# An antibody Fv against the lipoprotein VirB7

The starting design is an antibody Fv that sits on its target, the putative type IV secretion lipoprotein VirB7 from Xanthomonadaceae, mainly through its heavy chain.

Target: MKKILMAATAAVLLSACAAGPGNADVEDALGRYVEEAGGADPVFEDLEVGKCEEASPGYACSVTGKLTVAMGRRTQTDDLVGTFVFDEVDGHWRVVGQR

Starting design: VH: EVQLQQSGPELVKPGASVKMSCKASGYTGEWNYDHWVKQKPGQGLEWIGFILTVFGIRKYNEKFKGKATLTSDKSSSTAYMELSSLTSKDSAVYYCARATAGDDDSWYWGQGTTLTVSS VL: DVLMTQTPLSLPVSLGDQASISCRSSQSLDDDDPGNSLEWYLQKPGQSPKLLIYKESIRASGVPDRFSGSGSGTDFTLKISRVEAEDLGVYYCFQLGDDPTTFGGGTKLEIK

In silico complex, binder last:
């Protein structure tokens, strides 16, 4: 006797996991945010995305890591610690706020 | 070209706090490190810290942790430094300086704010 | 923290003299990028510091060619080939990088 219920349960879990930004989405959105603000060639290291909470709009996620940007021939590396609001706009995650 | 205008001179009593401002103009980019520097009369320069406003990142010289607090208001392009628990040792000229991306990646300095702490 | 040590503290000169100012760091300023993170500034009385040399040897815009910077690692030098009256003041080196920014103690260039 085969159970059909297992397939339905897996589909629901996959749908729920696609709701908020993943770690790669957060890195990509932060990279664009840095570039739009005038930071050159952003590189993230040890990026950790904490629990995301629903916001109006998007999701508020805590973020930690290291950010390196180009400053002419030199680089500047800073500790990144903050809560950012991410929203999906036209199929891409973007930073829409910071708390 | 960036221009930085600092708030006027301050005369305060020991134990008080003071908040100075540094308003930037002539530049539209947001990726700026706003540094603060102390210079006592007839003495050299001492770095206090910076703020990167677009991310709210702050870094302090260990000697100024607990003394200086750096904040900013992105909408007015203004950086602030608050100095707390003032003593006569805090009497100095305080400069803000902006490091921006560019050909020379150097600092642009404000005119300085003179703080006098006197009982 | 990187300690920056300038010598001399005072450098008396006659106009037209060559002047040489030394800056030594407690740690190498070399990194993976070309060049170093050392800058030279001149501060005249009542004024904010003005950039002279960045990236150890590159003159800032408008700085006369009588100013030259050199050095790498822990040892850096600013030279003025022919001192003019407008060159008098206090010279500072400082390091720019990932560590807390630090300044040398300054060198006062003054008339004998």
């Amino acid at each position: 006797m085969k159970k059909i219920l297992m397939a339905a349960t897996a589909a629901v879990l996959l749908s729920a996991c696609a709701a908020g930004p993943g770690n790669a989405d957060v890195e990509d959105a932060l990279g664009r945010y840095v570039e739009e603000a005038g930071g050159a060639d952003p590189v993230f290291e040890d990026l950790e995305v904490g629990k995301c909470e629903e916001a109006s709009p998007g999701y508020a996620c805590s973020v930690t890591g290291k950010l390196t940007v180009a400053m002419g021939r030199r680089t500047q590396t800073d500790d990144l610690v903050g809560t950012f609001v991410f929203d999906e706009v036209d199929g891409h995650w973007r930073v829409v706020g910071q708390r | 070209e960036v221009q930085l205008q600092q708030s006027g001179p301050e005369l305060v009593k020991p134990g008080a706090s003071v908040k100075m401002s540094c308003k930037a103009s002539g530049y539209t980019g947001e990726w700026n490190y706003d540094h603060w520097v102390k210079q006592k009369p007839g003495q050299g320069l001492e770095w206090i810290g910076f703020i990167l406003t677009v991310f709210g990142i702050r870094k302090y010289n260990e000697k100024f942790k607990g003394k200086a607090t750096l904040t900013s208001d992105k909408s007015s392009s203004t950086a602030y430094m608050e100095l707390s628990s003032l003593t006569s040792k805090d009497s100095a000229v305080y400069y803000c300086a902006r490091a921006t991306a560019g050909d020379d990646d150097s600092w642009y300095w404000g005119q300085g704010t003179t703080l006098t702490v006197s009982s | 923290d990187v300690l920056m040590t300038q010598t001399p503290l005072s450098l008396p000169v006659s106009l037209g003299d060559q002047a040489s100012i030394s800056c030594r760091s407690s740690q190498s300023l070399d990194d993976d990028d070309p060049g170093n993170s050392l800058e030279w500034y001149l501060q005249k009385p009542g004024q904010s510091p003005k950039l002279l040399i960045y990236k150890e040897s590159i003159r800032a815009s408008g700085v006369p060619d009588r100013f030259s910077g050199s050095g790498s690692g822990t040892d850096f030098t600013l030279k003025i080939s022919r001192v003019e009256a407008e060159d008098l003041g206090v010279y500072y080196c400082f390091q720019l990088g990932d560590d807390p920014t630090t300044f040398g103690g300054g060198t006062k260039l003054e008339i004998k």

Numbering is sequential along each chain. Binder residues are marked VH or VL, and unmarked residues are the target's. Every structure and outcome here is a computer prediction, with nothing measured.

VH Trp31 lies between the helix carrying Val34 and Ala37 and the strand carrying Leu67 and Val69. VH Phe55 covers a neighbouring hydrophobic patch, VH Tyr33 hydrogen-bonds to Asp78, and VL Lys55 sits near the like-charged Arg73. Each variant is compared with the parent, the best design so far.

## The Arg74 loop and the helix

Does VL L96Y/D98Y strengthen, weaken or preserve predicted binding? It preserves it, and the parent stays. VL Tyr96 rests against Arg74, which the leucine only grazed, while VL Tyr98 finds no steady partner. The extra aromatic surface brings no evident benefit.

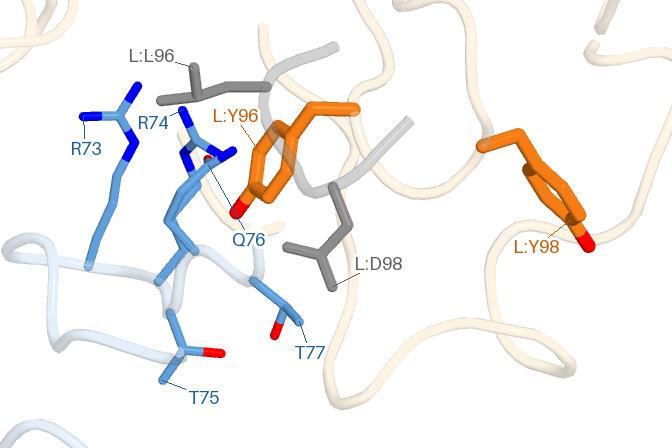
VL L96Y/D98Y near target Arg74 and Thr77, with old side chains gray, new ones orange and target residues blue. Throughout, dashed lines are the polar contacts of just the one model drawn; the text goes by what most predictions agree on, which may be fewer bonds.

Is VH V54Y/G102K predicted to bind better than the parent? Yes, and it becomes the parent. Where valine lay against Tyr33, VH Tyr54 also reaches Ala37 and hydrogen-bonds to the Tyr33 backbone. VH Lys102 makes no steady contact, but VL Glu39 gains a salt bridge to Arg74. Better coverage of the helix is a plausible cause, though neither substitution is tested alone.

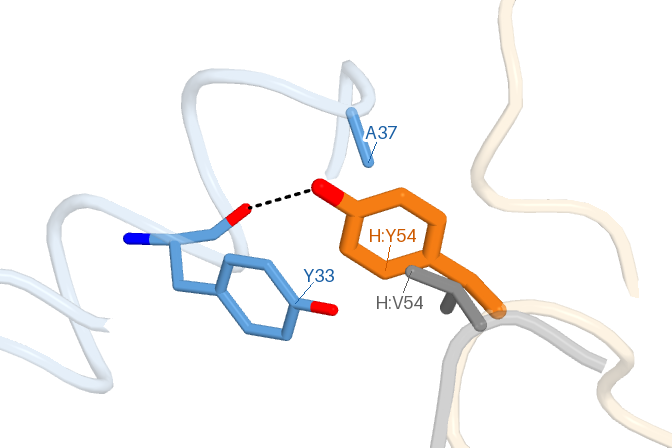
VH V54Y with target Tyr33 and Ala37.

Will the target be bound less tightly after VH G29L with VL L96P? No, more tightly in the model, and both are carried forward. Glycine only brushed Ala37, whereas VH Leu29 settles on Gly38, whose lack of a side chain allows a close approach. VL Pro96 gives up the leucine's contact with Arg74, but VL Tyr41 now hydrogen-bonds to that arginine, and VL Asn36 to the Thr75 backbone.

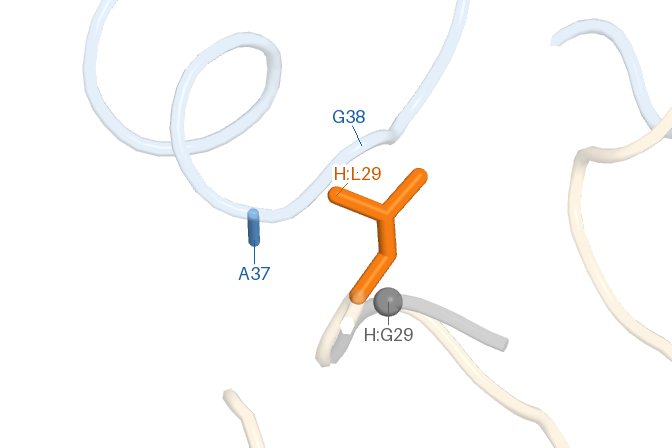
VH G29L with target Ala37 and Gly38.

Is the VH E30I/K59H variant expected to be worse at binding? Yes, far worse, so it is dropped. VH Ile30 touches Ala37 but lacks the glutamate's backbone hydrogen bond to it, and VH His59 loses the lysine's slight contact with Thr77 and Asp78. VH Leu29 and VH Tyr54 also lose interactions, suggesting a looser fit along the helix.

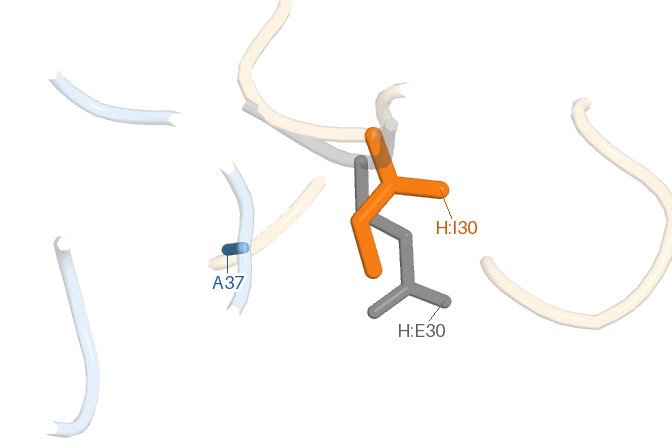
VH E30I with target Ala37.

## Around Asp78 and CDR-H2

Does VH F50Q/Y54L leave predicted binding intact? No, it impairs binding, and the parent stays. VH Gln50 hydrogen-bonds to Gln76 and Asp78, which phenylalanine hardly reached. VH Leu54 still covers the helix but has no hydroxyl, and the bond to the Tyr33 backbone disappears. That loss may outweigh the new polar contacts.

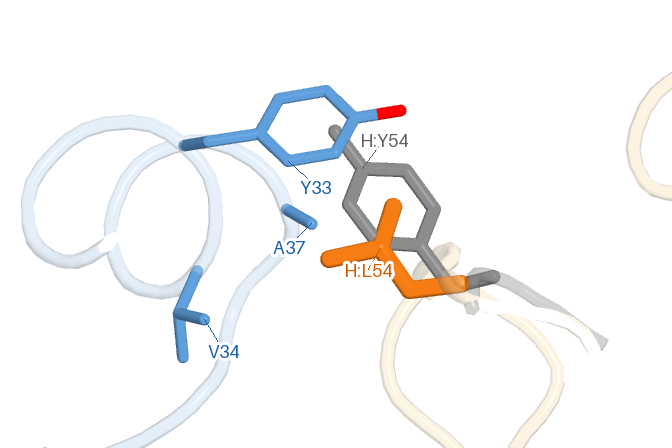
VH Y54L with target Tyr33, Val34 and Ala37.

What is the best estimate for VH Y33D/F50W: stronger, weaker or unchanged binding? Much weaker, and it is set aside. VH Tyr33 spanned Met71, Gln76 and Asp78, but aspartate keeps only Met71 and puts a negative charge where Asp78 had a hydrogen-bond partner. VH Trp50 reaches Gln76, apparently too little compensation, and hydrogen bonds to the helix are lost too.

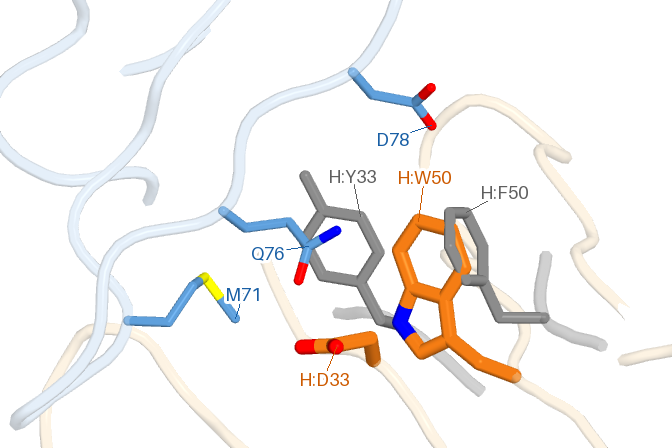
VH Y33D/F50W with target Met71, Gln76 and Asp78.

Is VH F50I/G56R a better binder than the parent? No, it is predicted to be poorer and is not kept. VH Arg56 leans on Gln98, which glycine only grazed, and bonds to the Arg99 backbone, while VH Ile50 remains peripheral. However, VH Tyr33 lets go of Asp78 and VH Tyr54 loses its hydrogen bond. Gains at the rim seem to cost more central contacts.

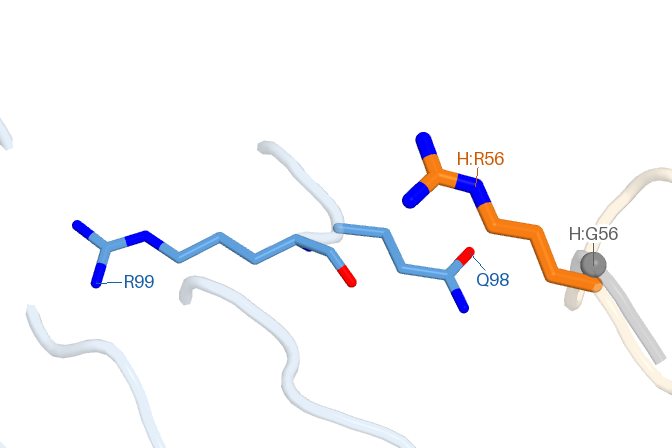
VH G56R with target Gln98 and Arg99.

## Around Met71 and the glycine-rich turn

Will the target be held less tightly after VH L52G/T100S/D104T? Yes, far less tightly by this estimate, so the parent stays. VH Gly52 loses a faint contact with Asp78, and the other positions still just skim Met71, Gly72 and Arg73. These small differences do not explain the drop. Glycine may loosen CDR-H2, since the hold on the helix also slips.

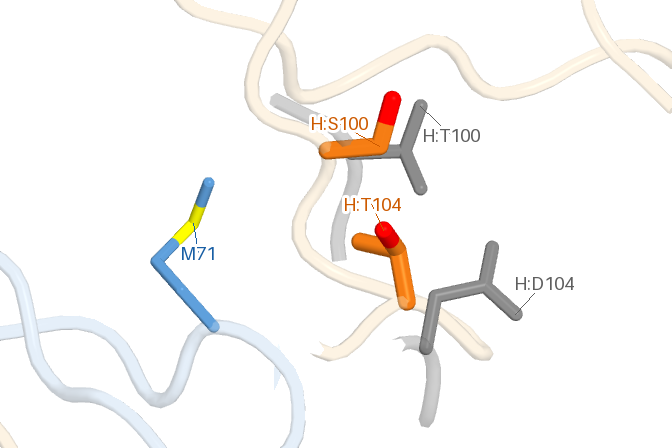
VH T100S/D104T with target Met71.

Is VH Y54E/A101S with VL N36R worse at binding? Yes, it is computed to be worse and is dropped. VH Ser101 hydrogen-bonds to the backbones of Ala40, Ala70 and Gly72, which alanine barely met. But VH Glu54 bonds to Tyr33 without keeping the tyrosine's link to its backbone, and VL Arg36 loses the asparagine's bond to Thr75. Either loss could offset the serine's contacts.

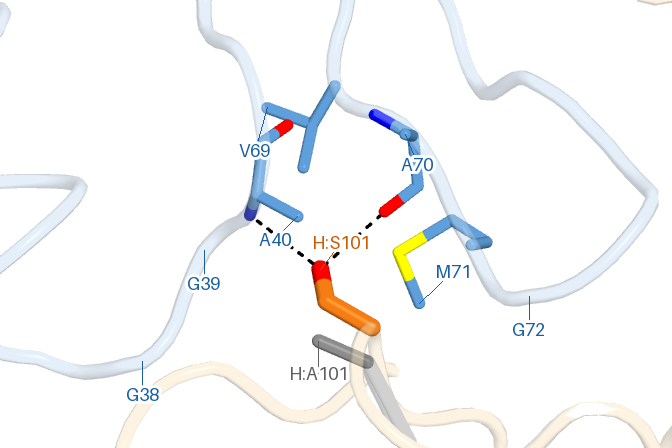
VH A101S with target Gly39, Ala40, Ala70 and Gly72.

Does VH W31I/D104W leave binding intact? No, predicted binding suffers badly, and the parent stays. VH Ile31 keeps Val34 and Ala37 and meets Met71, but gives up the tryptophan's Gly38, Gly39, Leu67 and Val69. VH Trp104 finds no steady partner, and the whole binder shifts. Isoleucine is probably too small to bridge helix and strand.

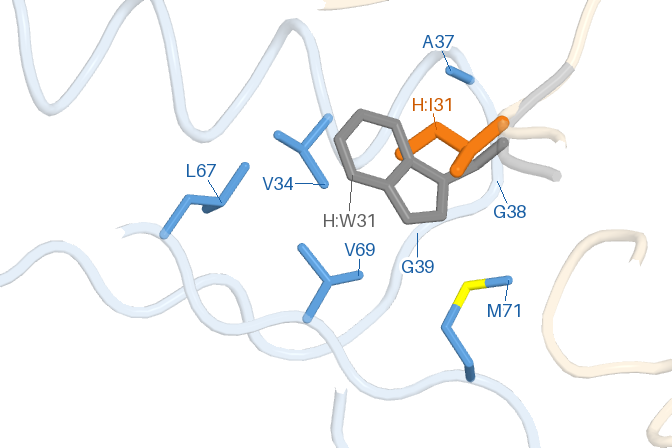
VH W31I with target Val34, Ala37, Leu67, Val69 and Met71.

Does VH L29F/W31F/G56D strengthen, weaken or preserve binding? It preserves it, by this estimate, and the parent is retained. VH Phe31 still reaches Leu67 and Val69, suggesting that a flat aromatic ring can stand in for tryptophan. VH Phe29 adds Ala37 to the leucine's Gly38 contact, and VH Asp56, like glycine, only brushes Gln98.

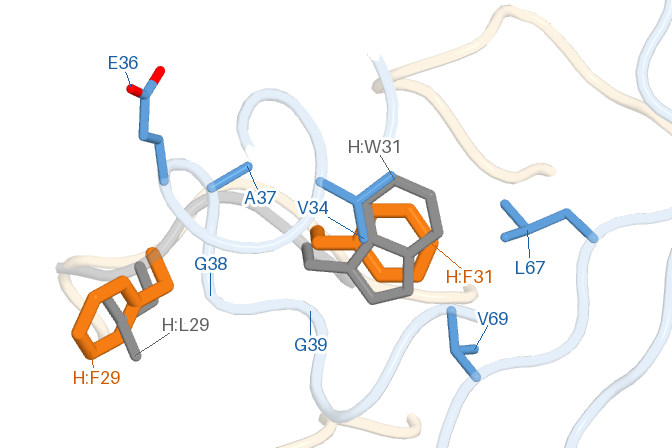
VH L29F/W31F with target Ala37, Gly38, Leu67 and Val69.

Is VH A101P/D104Y with VL F94Y the better binder? No, it is modelled as on par with the parent, which stays. VH Pro101 sits against Gly38 and Met71 with a backbone hydrogen bond to Gly72, and VH Tyr104 rests on Gly72, all previously faint contacts. VL Tyr94 still just grazes Arg74. This rim seems tolerant but unrewarding.

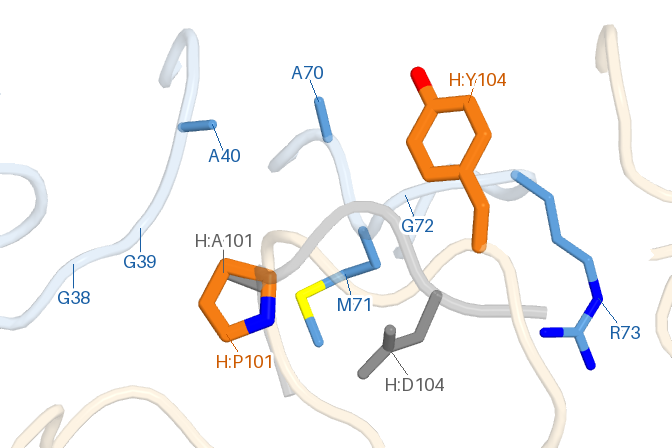
VH A101P/D104Y with target Gly38, Met71 and Gly72.

## The hydrophobic patches and the arginines

Will the target be bound less tightly after VH L52N/F55P? Yes, much less tightly in the prediction, so it is dropped. Phenylalanine covered Tyr33, Val34, Leu67, Leu80 and Phe84, of which VH Pro55 keeps only Phe84, though its backbone bonds to Gln98. VH Asn52 drifts from Asp78. The uncovered patch is a likely cause, but replacing VH Leu52 may also contribute.

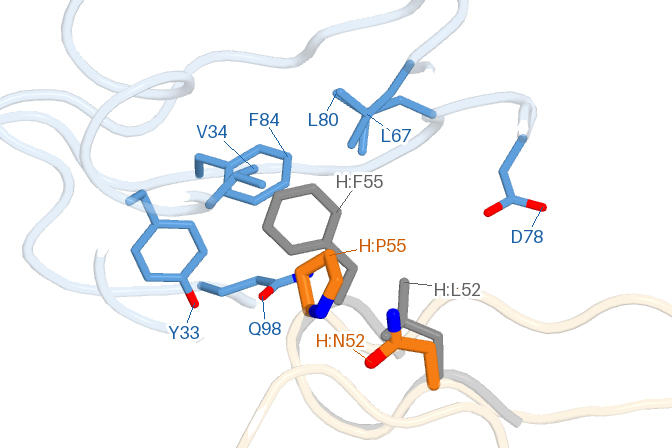
VH L52N/F55P with target Tyr33, Val34, Leu67, Asp78, Leu80 and Phe84.

Is the VH W31I/A101V variant worse at binding? Yes, it is expected to be far worse, and the parent stays. VH Ile31 again falls short of Leu67 and Val69. VH Val101 presses more closely than alanine on Gly38, Gly39 and Met71, without rescuing the design. The repeated drop with a different accompanying substitution points to the missing ring.

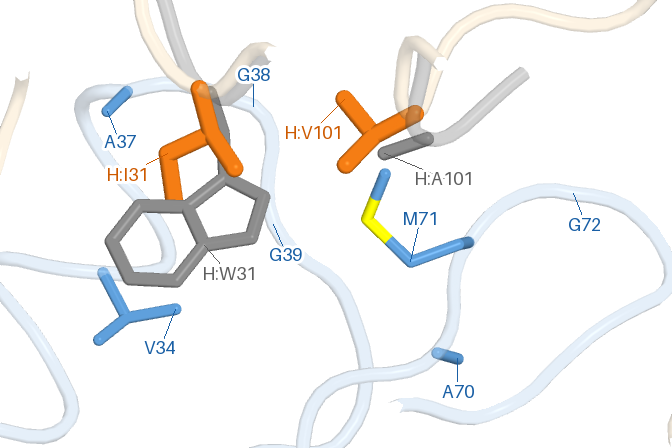
VH W31I/A101V with target Val34, Ala37, Gly38, Gly39 and Met71.

Does VH F55L/A99E/W107G leave predicted binding intact? Yes, and it improves it, becoming the parent. VH Leu55 covers less than phenylalanine but keeps Tyr33 and Phe84, and its backbone bonds to Gln98. Where alanine barely met Met71, VH Glu99 forms a salt bridge with Arg74, as VL Glu39 and VL Tyr41 release that arginine. VH Gly107 grazes Arg73, and VL Leu51 now lies against it. Removing the tryptophan may make room for this rearrangement, though the contributions cannot be separated.

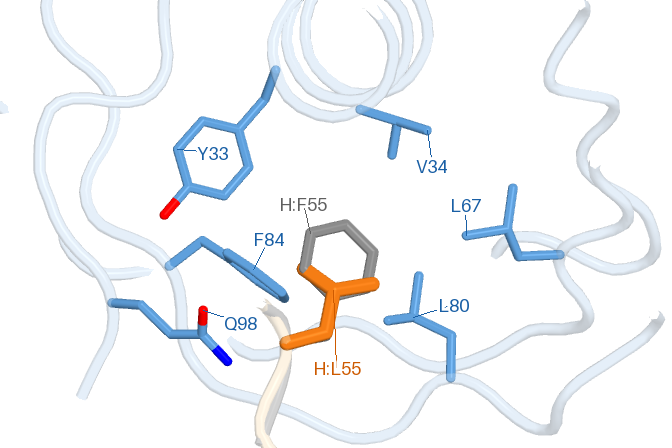
VH F55L with target Tyr33, Phe84 and Gln98.

## What the target favors

The best design carries VH G29L/V54Y/F55L/A99E/G102K/W107G and VL L96P. It is predicted to bind far better than the start, with a confidently modelled interface.

Final design: VH: EVQLQQSGPELVKPGASVKMSCKASGYTLEWNYDHWVKQKPGQGLEWIGFILTYLGIRKYNEKFKGKATLTSDKSSSTAYMELSSLTSKDSAVYYCARETAKDDDSGYWGQGTTLTVSS VL: DVLMTQTPLSLPVSLGDQASISCRSSQSLDDDDPGNSLEWYLQKPGQSPKLLIYKESIRASGVPDRFSGSGSGTDFTLKISRVEAEDLGVYYCFQPGDDPTTFGGGTKLEIK

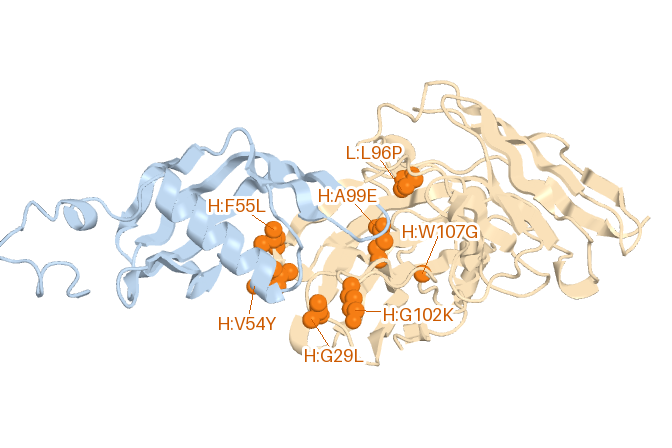
The final complex, with the target pale blue, the binder pale orange and side chains that differ from the start as orange spheres.

The predictions favor an aromatic ring at VH 31 bridging helix and strand, with the backbone of VH 30 and 31 bonded to Ala37. They favor tyrosine at VH 33 for Asp78, tyrosine at VH 54 for the Tyr33 backbone, and sizeable hydrophobic side chains at VH 29 and 55. The target's arginines suit acidic partners: in the final model, VH Glu99 pairs with Arg74 and VL Glu39 with Arg73.

Since substitutions came in groups, the cautions are inferences. The predictions disfavor isoleucine at VH 31, aspartate at VH 33, proline at VH 55, and replacing VH Phe50 or VH Leu52, however lightly these touch the target. Above all, they disfavor adding rim contacts at the expense of the hold on the helix and Asp78.